The target was a DUF6894 family protein from Rhizobium.

Target sequence: MPKFYLHIVYADRIVPDLEGISFTDLEEAKQEARDSLPDLVAQALLSRRPDIPLAINICNANGDAVASVATDAAIPQLSPAAPPASGGGPGNGR

Starting minibinder: PGRFAARYIALQPPPPERMSPEAIAIIRRYLSPEALLALRDFLLRRGRPDEARRMEDVAREVYFPQ

Computed backbone of the complex, before any changes:
Amino acid sequence: MPKFYLHIVYADRIVPDLEGISFTDLEEAKQEARDSLPDLVAQALLSRRPDIPLAINICNANGDAVASVATDAAIPQLSPAAPPASGGGPGNGR
Amino acid sequence: PGRFAARYIALQPPPPERMSPEAIAIIRRYLSPEALLALRDFLLRRGRPDEARRMEDVAREVYFPQ
Repeated sequence: MPKFYLHIVYADRIVPDLEGISFTDLEEAKQEARDSLPDLVAQALLSRRPDIPLAINICNANGDAVASVATDAAIPQLSPAAPPASGGGPGNGR
Repeated sequence: PGRFAARYIALQPPPPERMSPEAIAIIRRYLSPEALLALRDFLLRRGRPDEARRMEDVAREVYFPQ
């Protein structure tokens, strides 16, 4: 079974999947990503964290990006607003 | 939660006691009330009613603060 790496993408960072997961094929890996995104968003909210994952990027064992599953595709009722950047607050006077 | 999400969630630090104003502001910009209700329904479909109730509390905390 091929191994895929499901990296969690945030606005200002990526949390790498260092371990990887074996799936029958890419479509099964994509379905796991779709099933995981609502859990990750729910956990972020229940944990009162300030950041929400934007996507899961799926890489194969060679490091090739083979798919990306957007959070708004996994939870269609999300507001598609740009998430806060890592500190790109509006400039307002020095 | 799915096997991938459970692995990631187990690595996270324990939550703070209450939602910070910064977290509320970020959540309001990124997630609609409808999205929070969709997440509640997702949790109910997965047989996680306690978490679904907590999601309702989060929605109230974010959109109807005291």

All structures and binding outcomes described here were computed, not measured.

## Variant 1: helices 1 and 3

The binder substitutions were Arg7 to Val and Ala35 to Val. Arg7 had formed salt bridges with target Asp17 and Glu19, while Ala35 touched target Leu78. Predicted affinity turned out higher, and this variant became the baseline. Val7 made no lasting contact, but Val35 reached target Gln77 as well as Leu78, perhaps outweighing the lost ion pairs.

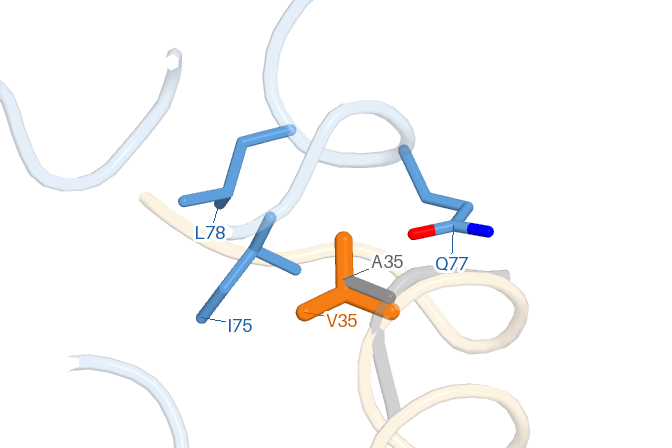
Binder Ala35 (gray) to Val (orange), with target Ile75, Gln77 and Leu78 (blue). Only one of the repeated predictions is pictured each time, with dashes for its possible hydrogen bonds; only those that persist from model to model count as bonds in the text.

## Variant 2: helix 1 and its following loop

Binder Val7, without a steady partner, returned to Arg, and Pro15, against target Ser47, became Ala. Modelled engagement persisted essentially unchanged, so the baseline stayed. Arg7 recovered its salt bridges and Ala15 still touched Ser47, so the added contacts brought no evident net benefit.

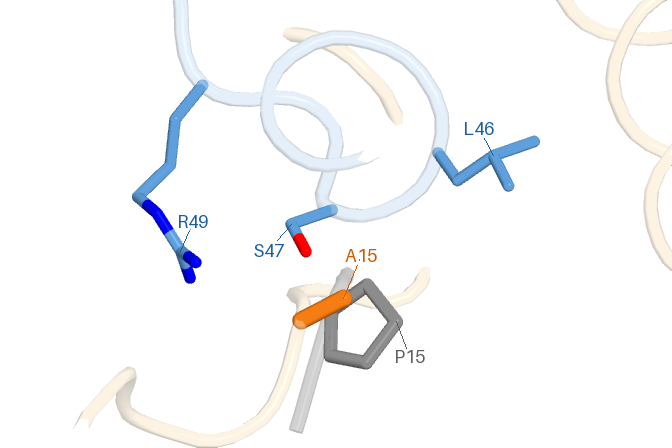
Pro15 to Ala, with target Leu46, Ser47 and Arg49.

## Variant 3: positions 4 and 13

Binder Phe4 became Ile and Pro13 became Trp. From helix 1, Phe4 had nestled among target Leu6, Ile8, Ile21, Ser36 and Ile56; the loop proline grazed target Arg49. The prediction was a large setback. No reliable pose emerged. A smaller, branched side chain might fill that hydrophobic pocket poorly, but the tryptophan could also have disrupted the loop.

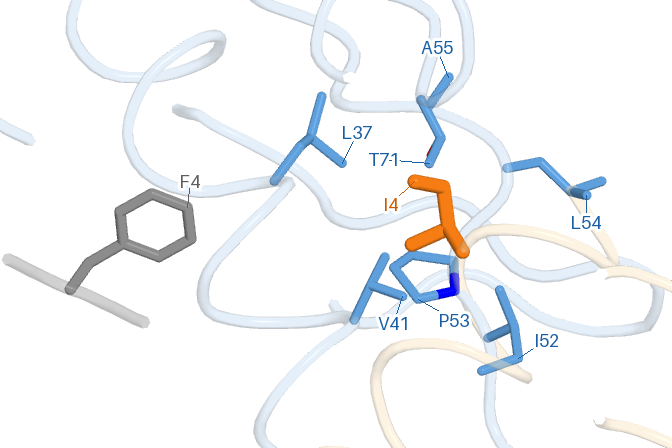
Phe4 to Ile, overlaid on the baseline pose, with target residues including Leu37, Val41 and Leu54.

## Variant 4: positions 19, 35, 54 and 55

This variant changed binder Met19 to Phe, Val35 to Ala, Arg54 to Glu and Met55 to Leu. Met19 had touched target Arg48, and Val35 target Gln77 and Leu78. In helix 4, Arg54 and Met55 shared target Leu46, the methionine also covering Ala42 and Leu45.

Predicted affinity decreased. Phe19 gained contacts and Glu54 paired with target Arg48, but Ala35 lost target Gln77 and Leu55 lost target Ala42. Looser helical packing may have outweighed the gains.

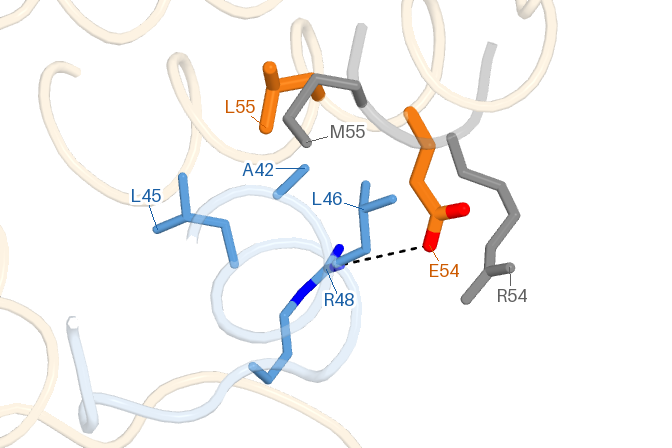
Met55 to Leu and Arg54 to Glu, with target Ala42, Leu45, Leu46 and Arg48.

## Variant 5: positions 4, 13, 16 and 42

Binder Phe4, in the pocket, and Pro13, near target Arg49, both became Tyr. Pro16, against target Arg48, became Glu, and Phe42, against target Pro38 and Asp39, became Trp. Computed affinity turned out far lower. The binder could not be placed with confidence, leaving no contacts to show which substitution was responsible.

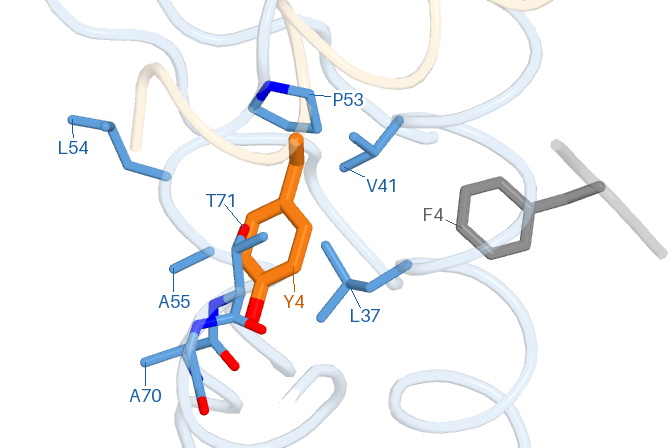
Phe4 to Tyr, overlaid on the baseline pose, with target residues including Leu37, Val41 and Thr71.

## Variant 6: helices 2 and 3

Binder Ala23, beside target Pro50, became Met, and Phe42, over target Pro38 and Asp39, became Arg. Modelled engagement waned. Met23 extended to target Arg48 and Arg49. Arg42 paired with target Asp39, while the binder's own Arg48 lost that partner, suggesting that the new salt bridge merely displaced an existing one.

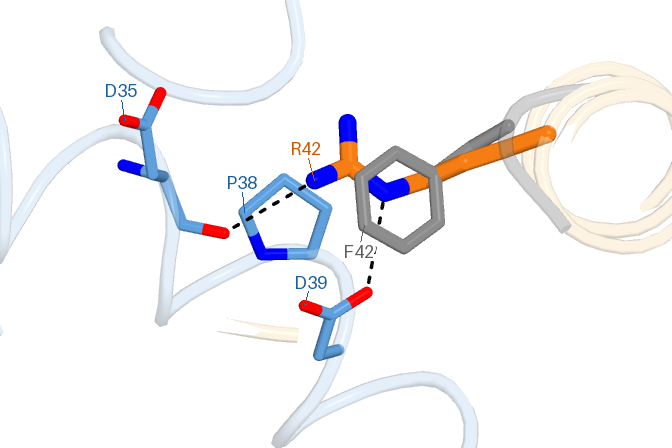
Phe42 to Arg, with target Asp35, Pro38 and Asp39.

## Variant 7: positions 31 and 54

Binder Leu31, a loop residue resting on target Leu45 and Leu78, became Gly, and Arg54, on target Leu46, became Gln. The result was a predicted setback. Gly31 scarcely reached Leu78, and Gln54 only brushed Leu46. Lost nonpolar contact was a likely cause, and glycine may also have loosened the loop.

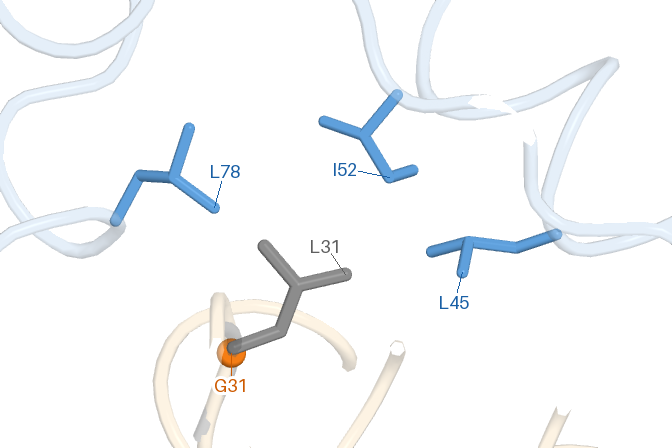
Leu31 to Gly, with target Leu45, Ile52 and Leu78.

## Variant 8: positions 9 and 19

Binder Ile9, against target Gln43, became Asn, and Met19, against target Arg48, became Trp. The variant's computed affinity decreased. Asn9 hydrogen-bonded to Gln43 and Trp19 added target Leu45, but the binder shifted, drawing Phe4 away from target Ile21. The local gains may have compromised the seating of helix 1.

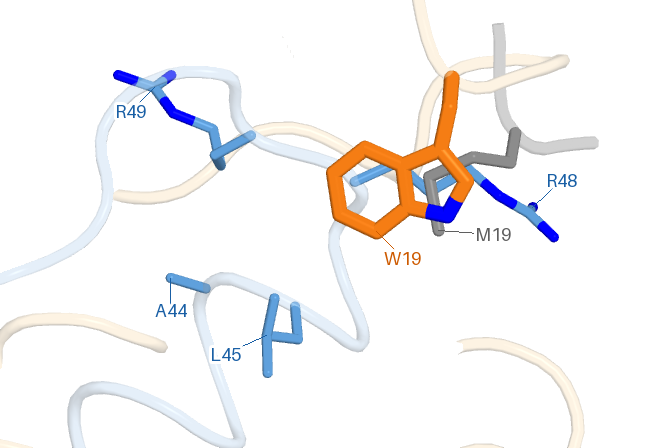
Met19 to Trp, with target Ala44, Leu45, Arg48 and Arg49.

## Variant 9: the amino terminus and helix 1

Binder Pro1 became Ser and Val7 became Arg; neither had held a steady contact. Predicted affinity turned out higher, giving a new baseline. Ser1 hydrogen-bonded to target Asp35, Arg7 bridged target Asp17 and Glu19, and the backbone of binder residues 2 to 4 bonded to target Glu32. Because Arg7 had brought no net gain alongside Ala15, either Ser1 contributed here or Ala15 had masked a benefit.

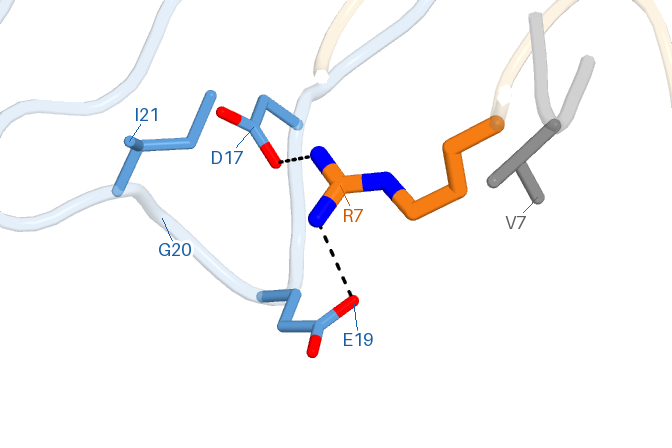
Val7 to Arg, with target Asp17, Glu19, Gly20 and Ile21.

## Variant 10: charged loop residues

Binder Glu17, which grazed target Arg48, became Gln. The binder's own Arg48, paired with target Asp39, became Asn. Modelled engagement waned sharply. Gln17 remained peripheral and Asn48 found no steady partner. Losing the ion pair seemed the likelier cause, even though binder Arg46 now paired with Asp39.

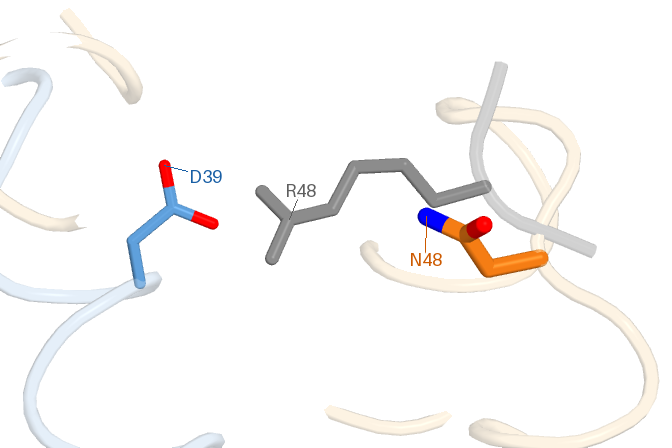
Binder Arg48 to Asn, with target Asp39.

## Variant 11: the loop before helix 2

Binder Pro16 and Met19, both against target Arg48, each became Leu. The predicted change was about neutral, and neither was retained. Both leucines kept that contact, and Leu16 added target Arg49 and a backbone hydrogen bond with target Ser47. Binder Pro13 lost its backbone bond to Arg49, possibly cancelling the gain.

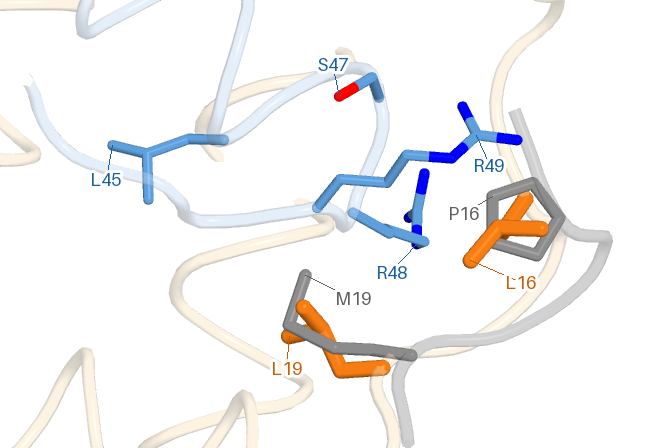
Pro16 to Leu and Met19 to Leu, with target Leu45, Ser47, Arg48 and Arg49.

## Variant 12: positions 29 and 34

Binder Arg29, lacking a stable contact, became Tyr, and Glu34, just reaching target Gln77, became Lys. Predicted affinity was roughly maintained, and the baseline stood. Lys34 lay against Gln77, while Tyr29 hydrogen-bonded to the backbone of target Gly88 and Gly89. That glycine-rich tail was probably too mobile to offer much anchorage.

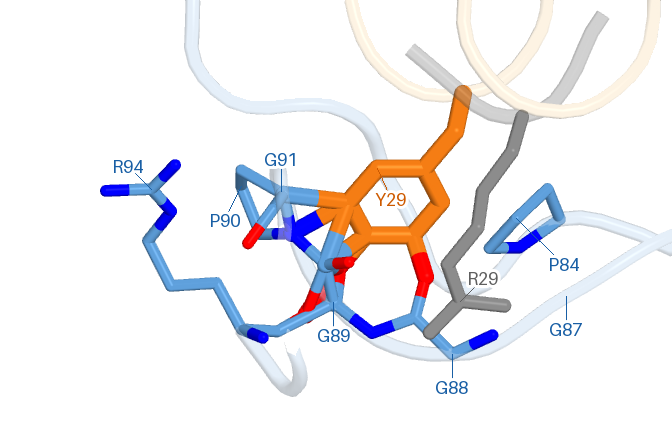
Arg29 to Tyr, with target residues including Gly88, Gly89 and Pro90.

## Variant 13: positions 2, 26, 27 and 42

The binder substitutions were Gly2 to Pro, Ile26 to Asn, Ile27 to Thr and Phe42 to Trp. The Gly2 backbone had bonded to target Glu32. Both helix 2 isoleucines had touched target Pro50, Ile27 also met target Leu45, and Phe42 covered target Pro38 and Asp39.

Modelled engagement intensified, and all four entered the baseline. Asn26 hydrogen-bonded to the Pro50 backbone, Thr27 met target Leu45 and Ile52, and the broader Trp42 ring additionally reached target Leu78. Together these may have outweighed the hydrogen bond lost at position 2, though no substitution could be credited alone.

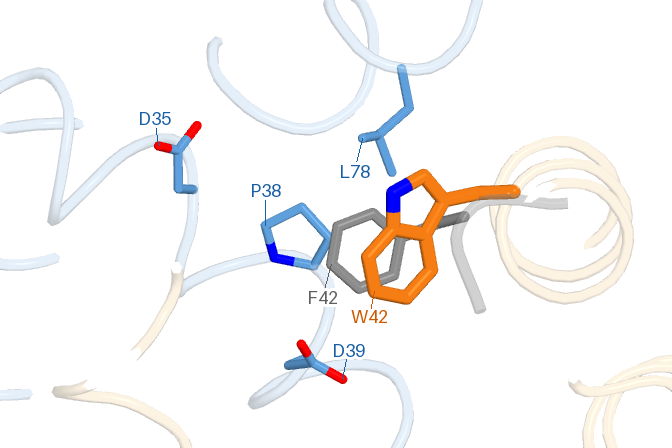
Phe42 to Trp, with target Asp35, Pro38, Asp39 and Leu78.

## Variant 14: helix 2 and its following loop

Binder Glu22, against target Pro50, became Asp, and Leu31, against target Leu45 and Ile52, became Ala. Computed affinity turned out lower. Both shorter side chains made only glancing contact, and the pose moved. As with glycine earlier, position 31 seemed to need more nonpolar bulk, although neither truncation was tested alone.

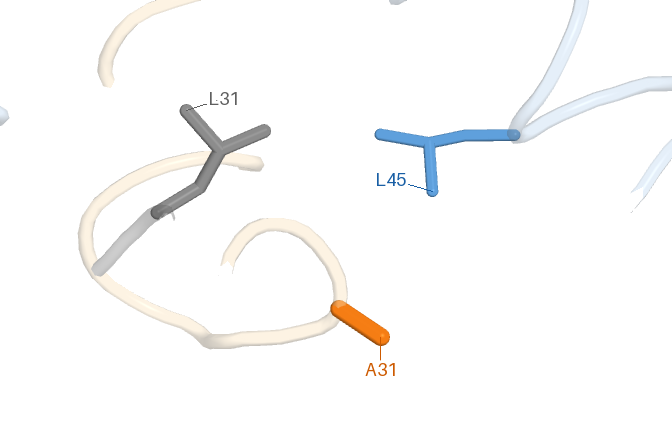
Leu31 to Ala, with target Leu45 and the baseline binder overlaid on the new pose.

## Variant 15: positions 4 and 22

Binder Phe4, in the hydrophobic pocket, became Glu, and Glu22, on target Pro50, became Asn. The prediction was a setback. In a shifted pose, Glu4 lay near target Glu19, Asn22 hardly reached Pro50, and binder Arg7 lost its bridge to target Asp17. Charge repulsion plausibly compounded the loss of aromatic packing.

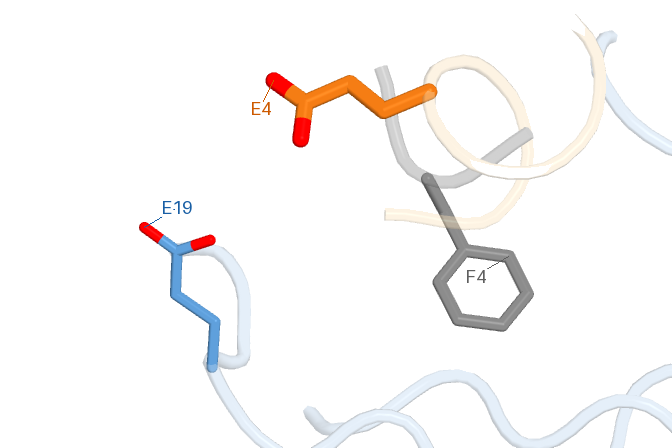
Phe4 to Glu, with target Glu19 and the baseline binder overlaid on the new pose.

## Variant 16: two helical alanines

Binder Ala5, against target Ser36 and Leu40, became Glu, and Ala23, against target Pro50, became Leu. Predicted affinity decreased greatly. Glu5 met target Ile8 and Leu40, and Leu23 spread over target Arg48, Arg49, Pro50 and Ile52. However, the binder moved and Phe4 lost target Leu6, Ile8 and Asp17, suggesting that one or both sites lacked room for a larger residue.

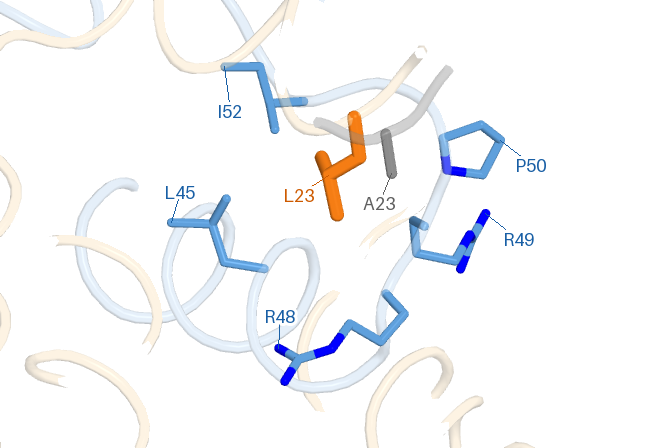
Ala23 to Leu, with target Leu45, Arg48, Arg49, Pro50 and Ile52.

## Variant 17: positions 3, 4, 26 and 31

This variant changed binder Arg3 to Ser, Phe4 to Tyr, Asn26 to Ile and Leu31 to Phe. Arg3 had skimmed target Glu32, Phe4 filled the pocket, Asn26 bonded to target Pro50, and Leu31 touched target Leu45 and Ile52.

Computed affinity turned out far lower. Ser3 stayed peripheral, Tyr4 bonded to the target Leu6 backbone but lost target Ile56, Ile26 gave up its hydrogen bond, and Phe31 added target Val41 and Leu78. The pose shifted, perhaps to accommodate the bulkier aromatics, but the contacts identified no single cause.

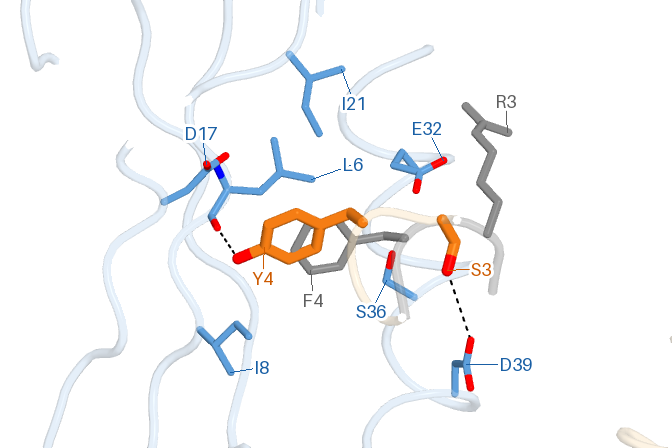
Phe4 to Tyr and Arg3 to Ser, with target residues including Leu6, Ile8, Ile21 and Glu32.

## Variant 18: positions 17 and 27

Binder Glu17, at the edge of target Arg48, became Asp, and Thr27, against target Leu45 and Ile52, became Val. Modelled engagement persisted about unchanged, and the baseline was kept. Both positions retained their contacts, suggesting that shape mattered more than the hydroxyl at position 27.

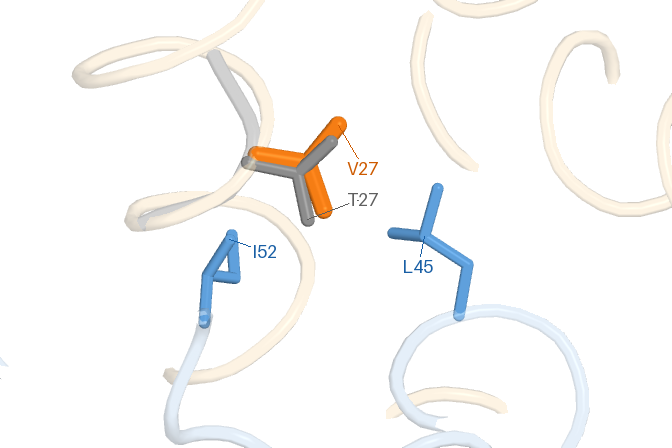
Thr27 to Val, with target Leu45 and Ile52.

## What the predictions favored

Variant 13 was best overall, with a confidently modelled interface and far better predicted binding than the start. It carried Pro1 to Ser, Gly2 to Pro, Ile26 to Asn, Ile27 to Thr, Ala35 to Val and Phe42 to Trp.

Final sequence: SPRFAARYIALQPPPPERMSPEAIANTRRYLSPEVLLALRDWLLRRGRPDEARRMEDVAREVYFPQ

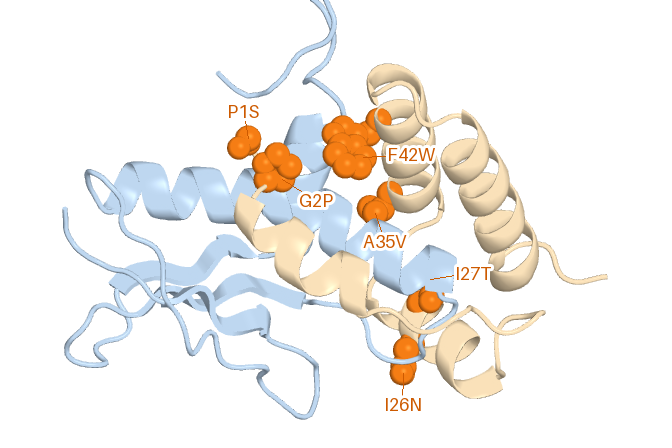
The final complex, with the target pale blue, the binder pale orange and side chains differing from the start as orange spheres.

Because substitutions always came in groups, individual preferences remained inferences. The predictions favored binder Phe4 in the pocket lined by target Leu6, Ile8, Ile21 and Ile56. They also favored nonpolar cover around target Leu45 and Leu46 from binder Leu31 and Met55, with a small branched residue at 27. The best design placed Val35 against target Ile75, an aromatic residue at 42 over target Pro38, and a hydrogen-bond donor at 26 by the target Pro50 backbone. Among charged contacts, binder Arg48 opposite target Asp39 appeared important, while Arg7 opposite target Asp17 and Glu19 depended more on context.

The predictions argued against replacing binder Phe4, even with Tyr, shrinking Leu31, removing the charge at 48, adding a competing one at 42, or enlarging Ala5 and Ala23. Extra contacts were not favored when they came with a displaced binder, and bonds to the target's tail offered no evident gain.